Q: The target is a bacterial DUF86 domain-containing protein: MQRDDSLLLDMLQAARQIREYTAGLQEADFLKSRRDQDAVLLQFTVLGEMAKRVSPEFRNTHPKIPWRKIMGFRNVVVHDYFQVDVHRGWKIASRDIPELIKALEPLVPPESLV

The starting antibody Fv is: VH: QVQLVQSGAEVKKPGSSVKVSCKASGGSLSKQGVSWVRQAPGQGLEWMGWIFLFIDYTNYAQKFQGRVIITADESSNTAYMELNSLKSEDTAVYYCAKGADDPYGKYLNFFLLGFEIWGQGTMVTVSS VL: DIVLTQTPLSLPVSLGDQASISCRSSQSLVDSSGNNYLHWYLQKPGQSPKLLIYKASNRASGVPDRFSGSGSGTDFTLKISRVEAEDLGVYFCSQSLSLFDLTFGAGTKLELK

Predicted starting complex, target first:
Amino acid sequence: MQRDDSLLLDMLQAARQIREYTAGLQEADFLKSRRDQDAVLLQFTVLGEMAKRVSPEFRNTHPKIPWRKIMGFRNVVVHDYFQVDVHRGWKIASRDIPELIKALEPLVPPESLV
Amino acid sequence: QVQLVQSGAEVKKPGSSVKVSCKASGGSLSKQGVSWVRQAPGQGLEWMGWIFLFIDYTNYAQKFQGRVIITADESSNTAYMELNSLKSEDTAVYYCAKGADDPYGKYLNFFLLGFEIWGQGTMVTVSS
Amino acid sequence: DIVLTQTPLSLPVSLGDQASISCRSSQSLVDSSGNNYLHWYLQKPGQSPKLLIYKASNRASGVPDRFSGSGSGTDFTLKISRVEAEDLGVYFCSQSLSLFDLTFGAGTKLELK
Repeated sequence: MQRDDSLLLDMLQAARQIREYTAGLQEADFLKSRRDQDAVLLQFTVLGEMAKRVSPEFRNTHPKIPWRKIMGFRNVVVHDYFQVDVHRGWKIASRDIPELIKALEPLVPPESLV
Repeated sequence: QVQLVQSGAEVKKPGSSVKVSCKASGGSLSKQGVSWVRQAPGQGLEWMGWIFLFIDYTNYAQKFQGRVIITADESSNTAYMELNSLKSEDTAVYYCAKGADDPYGKYLNFFLLGFEIWGQGTMVTVSS
Repeated sequence: DIVLTQTPLSLPVSLGDQASISCRSSQSLVDSSGNNYLHWYLQKPGQSPKLLIYKASNRASGVPDRFSGSGSGTDFTLKISRVEAEDLGVYFCSQSLSLFDLTFGAGTKLELK
């Protein structure tokens, strides 16, 4: 059973999409762009949902991944999408997502092999 | 090669409700957005709302807010649109639609690429 | 809401004519990466809409090269280099700049003179 592996790959792909959508932007650019906000926030919901589906055993043995933060932000986005603090979304996208990608990459095969 | 197959035509009285189903075959709706679009006879297209199936998250066009409910059942690979408090001007063909299949799971195809896949349409007639 | 204004609303043609349909947006549809979120559909009588052009200028799979899209920002054009009988129907532009505000133009009916 490789269910956790598939979920981790989905998380990595969502995280990489967030990086792509924010590439070359400053915070001011992001705050002015409803399209970039929508794309990033939607990918956060994917990221958080996949993280929620990863087995508790795997989460407990991989504490480098900020499971609670990822799942917590997904809950905010899902329940209050139009009232989400986009400044917080930007901070997570610009600060936390690059580190999450680094933590996920050794846990999944390189995308060139997929 | 996903196909969207909708439920059959409906005839309804004013004040009642209708629920149209949209079942995918040849692929999964999981992690996909599904939109509902209607077209009154001889008229243009009108977007009603969408659902992102796996998180059951919906957004509705302002015109339909309070009357439309869009849901999905991931296990049956089916999306639903329910329209309440029907009026004669709700007589229309109702379509479900989605963006192209995304083998890499990007989840934003209807945002980026338009609606490549449409159901066959469901005629809903509201008359006394 | 972003309003899309199509002109003309009716376009009588003879087979073999070149046809040109305009779509004007009340707001710019271009993002910071240069992508234009304007799409074109054809609806033939009795059929569901069919995607022809996405992101202003990209032909969808299986669409003949006699169809071309152009424009940026607020002004967009669909051209048919040589109209065939199968091209008759109603053409709609649509925008998807925001996931939560999708709109369609009123349509342009391409019909025989």

Where do they meet?

A: On a mostly helical surface, where hydrophobic L42, V46 and M50 lie among charged residues such as D10, R35 and D38. Target residues have no prefix, H: and L: mark the antibody's heavy and light chains, and numbering is sequential along each chain. All structures and binding effects here are computed, with no experimental test.

Q: The first step is H:F111G + L:S32R. H:F111 has no lasting target contact, while L:S32 grazes L25 and D36. What happens?

A: Computed binding goes down, and no reliable pose emerges. Losing the ring might loosen CDR-H3, or arginine might crowd the L25 region. The starting design stays the running best.

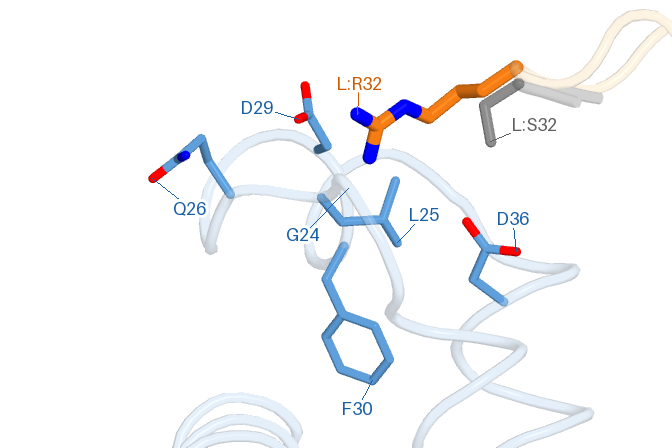
L:S32R laid onto the earlier pose near L25 and D36, with the old side chain gray, the new one orange and target residues blue. The close-ups each come from a single predicted structure, whose polar contacts are dashed; the discussion ignores those that don't recur across predictions.

Q: What about H:G105I + L:L97M? The glycine makes no steady contact, and the leucine only brushes R35.

A: The pair is expected to enhance affinity and becomes the running best. H:I105 just reaches Q17, and L:M97 rests against R35. The pose shifts, bringing H:F54 against R53 and giving H:Y107 a hydrogen bond to D10, while H:Y57 leaves V78. The gain may owe as much to this repositioning as to either side chain.

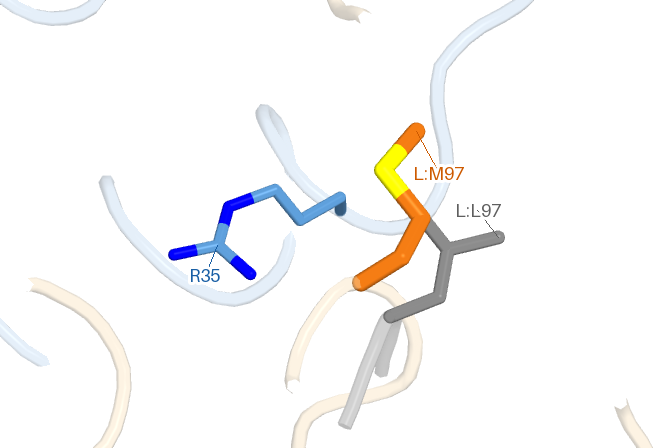
L:L97M beside R35.

Q: H:K106 now forms a salt bridge with D10 and lies against Q13, and L:S96 has a backbone hydrogen bond to R35. How does H:K106R + L:S96Y fare?

A: It is predicted to bind far worse and is dropped. Its pose is uncertain. Arginine keeps the positive charge, so shape or bulk at either position may be the problem.

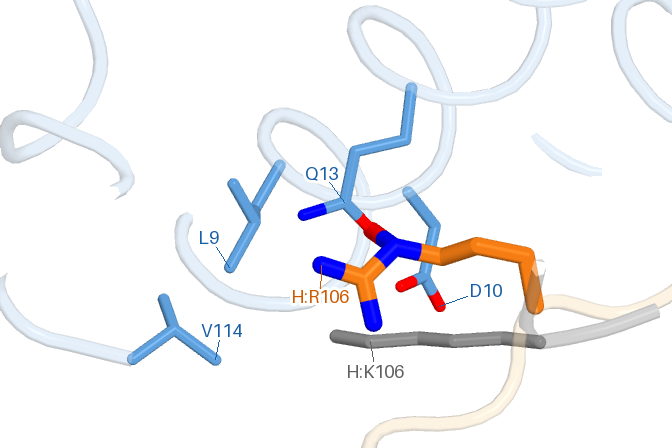
H:K106R near L9, D10 and Q13.

Q: Take H:F111W + L:Y37Q + L:F100E. H:F111 skims R35 and L42, L:Y37 leans on R35, and L:F100 meets D38 and Y81.

A: The modelled interaction gets much weaker, so none is kept. No dependable pose remains. Removing light-chain rings and putting a negative charge near D38 are plausible costs, though the three effects cannot be separated.

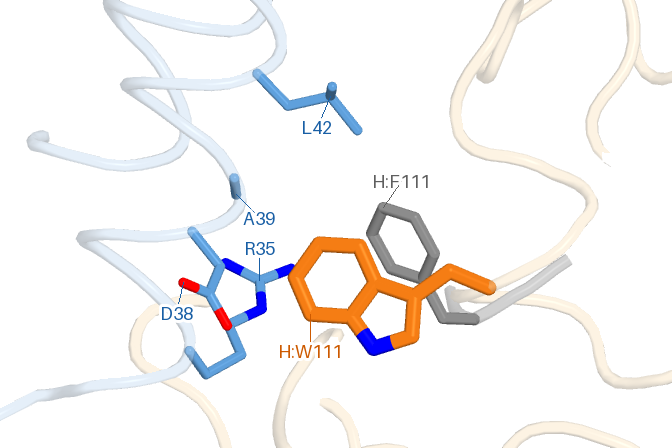
H:F111W with R35, D38, A39 and L42.

Q: And L:S96W alone, at the serine whose backbone bonds to R35?

A: Computed binding is essentially unchanged, and the running best stands. Tryptophan finds no steady contact. L:L99 trades R35 and A39 for L42, Y81 and a backbone bond to D38, while H:K31 loses its salt bridge to D10. Gains and losses seem to cancel.

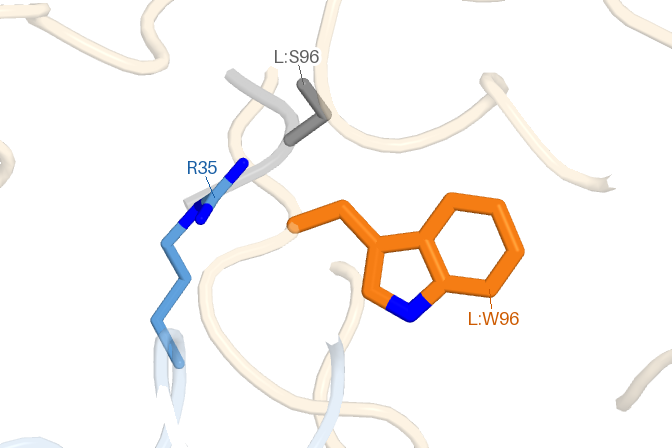
L:S96W near R35.

Q: What does H:K106Y do, replacing the lysine that pairs with D10 and touches Q13?

A: It is expected to reduce affinity sharply and is discarded. The complex has no trustworthy pose. Since arginine also appeared in a much weaker variant, this spot may need lysine's slender shape as well as its charge.

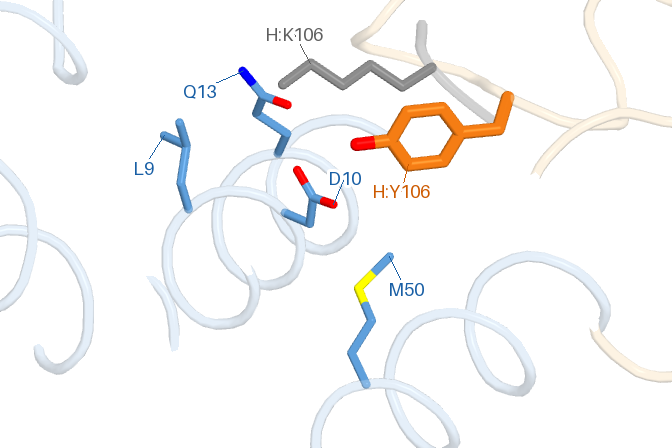
H:K106Y laid onto the earlier pose near D10, Q13 and M50.

Q: Consider H:K31H + H:F54Q. H:K31 forms a salt bridge with D10. H:F54 covers V46, E49, M50 and R53, with a backbone bond to R53.

A: This variant is predicted to bind more weakly and is set aside. Its placement is unresolved. Mostly neutral histidine would be a poor partner for D10, and glutamine would cover V46 and M50 less well, so either could be responsible.

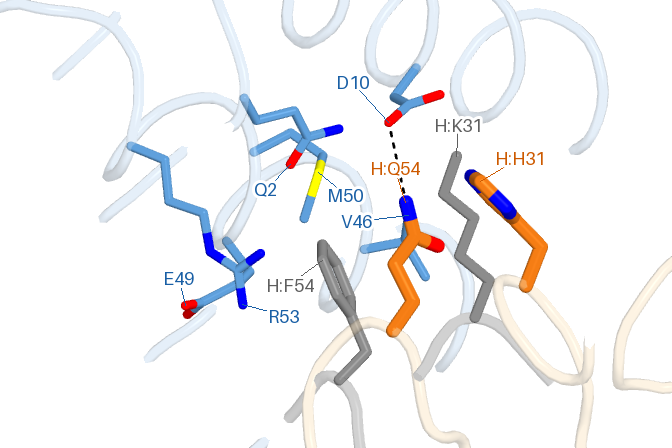
H:F54Q and H:K31H with D10, V46, E49, M50 and R53.

Q: Next is H:Y107N + H:L108Y + L:Y37S. H:Y107 hydrogen-bonds to D10 and lies across D10, V46 and M50. H:L108 touches L42, and L:Y37 touches R35.

A: Computed binding goes down steeply, leaving the running best in place. There is no convincing pose. Shrinking both tyrosines probably strips away contact surface, and a new ring at H:108 may not fit.

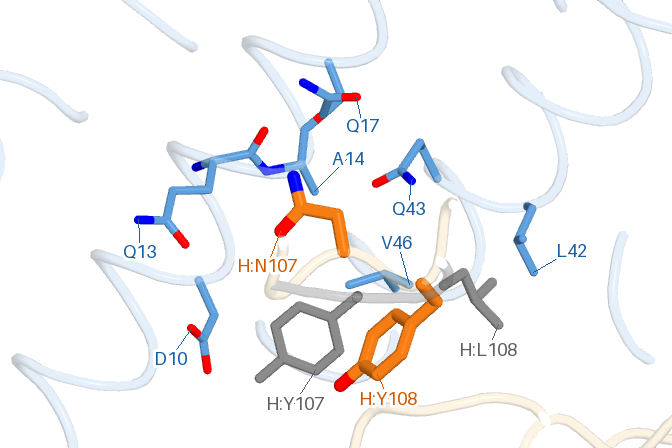
H:Y107N and H:L108Y near D10, L42, Q43 and V46.

Q: L:S32 makes only glancing contact with L25. What comes of L:S32H?

A: The design is predicted to bind more tightly and becomes the running best. Histidine settles against L25. Its compact ring probably adds contact that serine cannot reach, without the length and charge of the earlier arginine.

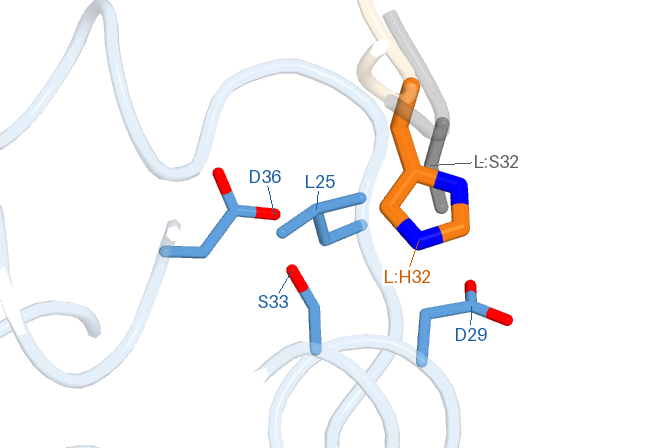
L:S32H with L25, D29, S33 and D36.

Q: How about H:Y104W + H:L108F + L:F100W? H:Y104 grazes Q13, H:L108 now lacks a steady contact, and L:F100 rests on D38 and L42.

A: The modelled interaction gets weaker, and the set is dropped. H:W104 still only grazes Q13, H:F108 reaches L42, and L:W100 hydrogen-bonds to D38 and touches Y81, while L:L99 loses A39. These mostly favorable-looking contacts do not explain the decline.

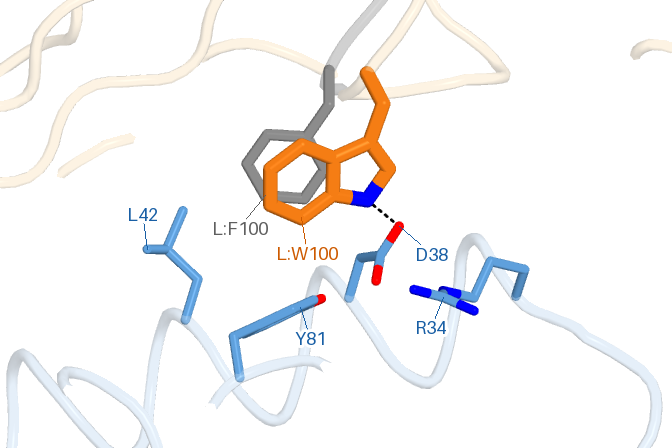
L:F100W among R34, D38, L42 and Y81.

Q: Does L:S96W behave the same with L:H32 present? The serine still bonds to R35 through its backbone.

A: Here it is predicted to bind worse and is not kept. Tryptophan only brushes R35. L:M97 loses its backbone bond to R35, and L:F100 leaves D38, although H:F111 gains contact with both. The replacement's effect appears to depend on its surroundings.

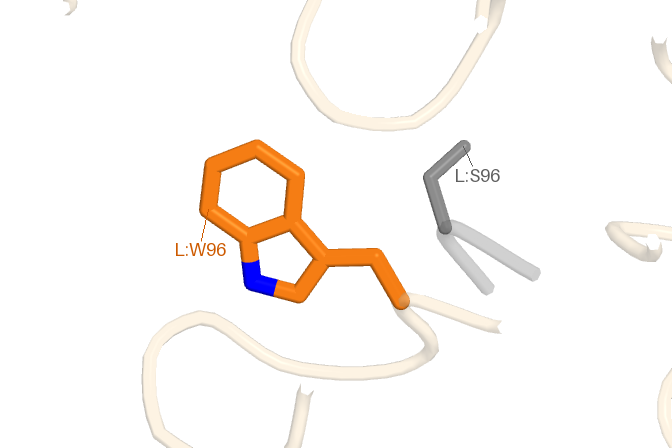
L:S96W, with no target residue close enough to draw.

Q: What follows from H:I55V + H:I105G? H:I55 sits against T45 and E49, and H:I105 lightly touches Q17.

A: They are expected to reduce affinity, so the running best holds. Valine keeps both contacts, but glycine has no steady partner, and H:Y107 loses V46. That points tentatively to H:105, where glycine may let CDR-H3 move too freely.

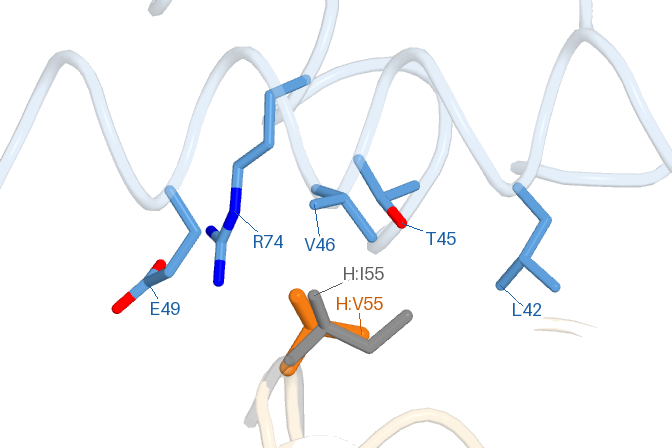
H:I55V near T45, V46, E49 and R74.

Q: Now H:L108G + L:S96W + L:M97Y. H:L108 has no lasting contact. L:S96 and L:M97 both make backbone bonds to R35, and the methionine also lies against it.

A: Computed binding goes up, and all three enter the running best. H:G108 skims L42 and Q43, L:W96 has no steady contact, and L:Y97 preserves methionine's interactions. H:Y107 gains a backbone bond to Q43, while H:F52 and H:F110 meet L42. Removing leucine may let CDR-H3 settle closer, consistent with the weaker variants carrying rings there, but no step isolates it.

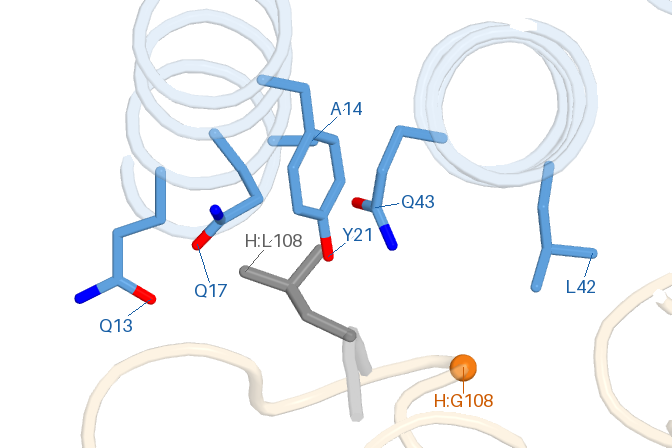
H:L108G near Q17, Y21, L42 and Q43.

Q: And H:I55V + L:H32S? H:I55 touches T45 and E49 and has a backbone bond to R74, while L:H32 rests on L25.

A: The modelled interaction gets stronger, making this the running best. Valine retains isoleucine's contacts, and the restored serine hydrogen-bonds to D36. H:G108 adds a backbone bond to Q43, H:Y57 reaches L42, and L:D31 meets R35. Histidine's earlier advantage may depend on context, though valine's share is unknown.

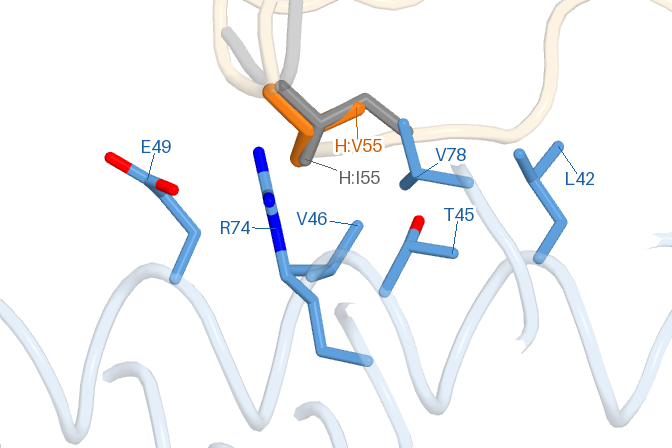
H:I55V with L42, T45, V46, E49, R74 and V78.

Q: H:I105 now lies against Q17, and L:Y97 against R35. What is the effect of H:I105G + L:Y97M?

A: The pair is predicted to bind more weakly, and neither is retained. Glycine loses Q17, and methionine only skims R34 and R35. Hydrogen bonds from H:G108 to Q43, L:W96 to R35 and L:S98 to D38 disappear. The larger side chains may help hold both loops in place.

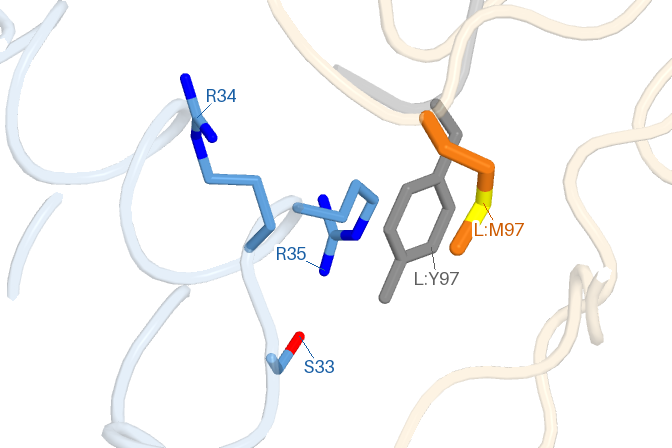
L:Y97M beside S33, R34 and R35.

Q: Take H:F52W + H:F54I + H:Y107H. H:F52 touches L42 and V46, H:F54 spans V46, E49, M50 and R53, and H:Y107 covers D10, V46 and M50. The latter two also make backbone bonds, to R53 and Q43 respectively.

A: These are expected to reduce affinity greatly and are discarded. No pose is well defined. All three original rings meet V46, so reshaping them together probably spoils the fit around it.

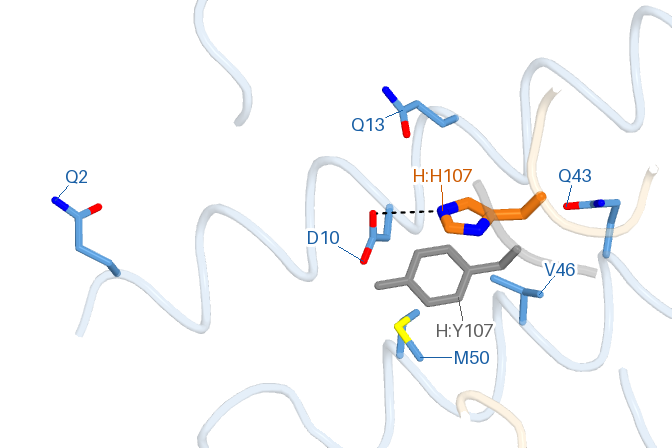
H:Y107H near D10, Q43, V46 and M50.

Q: What about H:Y57G + H:Y107K + L:S98D? H:Y57 rests on L42 and V78, H:Y107 has those same contacts, and L:S98 hydrogen-bonds to D38.

A: The variant is predicted to bind much worse, and the running best is unchanged. Its pose cannot be trusted. Lost aromatic surface and an aspartate facing D38 could both contribute.

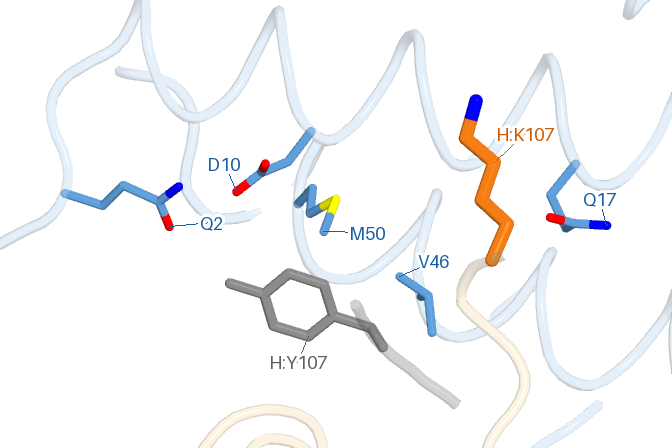
H:Y107K laid onto the earlier pose near D10, V46 and M50.

Q: Which design is best overall?

A: The one carrying H:I55V + H:G105I + H:L108G + L:S96W + L:L97Y. It is predicted to bind far better than the start, with a confidently modelled interface: VH: QVQLVQSGAEVKKPGSSVKVSCKASGGSLSKQGVSWVRQAPGQGLEWMGWIFLFVDYTNYAQKFQGRVIITADESSNTAYMELNSLKSEDTAVYYCAKGADDPYIKYGNFFLLGFEIWGQGTMVTVSS VL: DIVLTQTPLSLPVSLGDQASISCRSSQSLVDSSGNNYLHWYLQKPGQSPKLLIYKASNRASGVPDRFSGSGSGTDFTLKISRVEAEDLGVYFCSQWYSLFDLTFGAGTKLELK

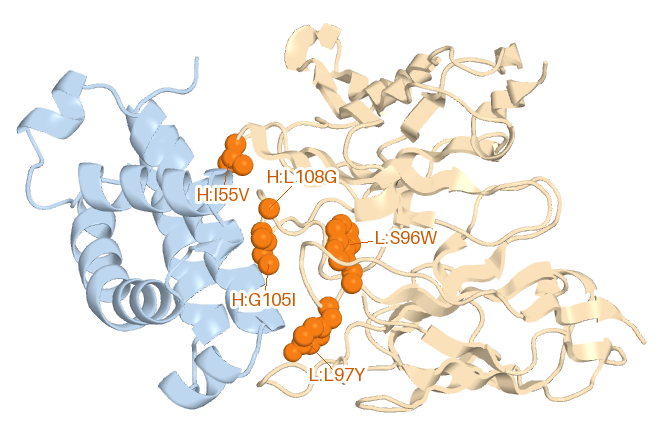
The whole final complex, with the target pale blue, the binder pale orange and side chains that differ from the start as orange spheres.

Q: What does this target want from a binder?

A: The predictions favor aromatic cover over L42, V46 and M50, supplied by H:F52, H:F54, H:Y57, H:Y107, H:F110 and H:F111. They favor a small hydrophobic residue at H:55 against T45 and E49, isoleucine at H:105 against Q17, and glycine at H:108, where the backbone bonds to Q43.

R35 is the other anchor, met by the rings of L:Y37, L:Y97 and H:F111. Nearby, neutral hydrogen-bonding groups suit the acids, with L:S98 and the L:L99 backbone at D38 and L:S32 at D36, while L:F100 covers Y81.

The predictions argue against negative charges near D38, rings at H:108, glycine at H:105 and replacing H:Y107 or H:F54, although all of that evidence comes from combined replacements. They also favor keeping H:K106, whose replacement by tyrosine alone sharply lowers computed binding, even though it is not among the final design's contacts.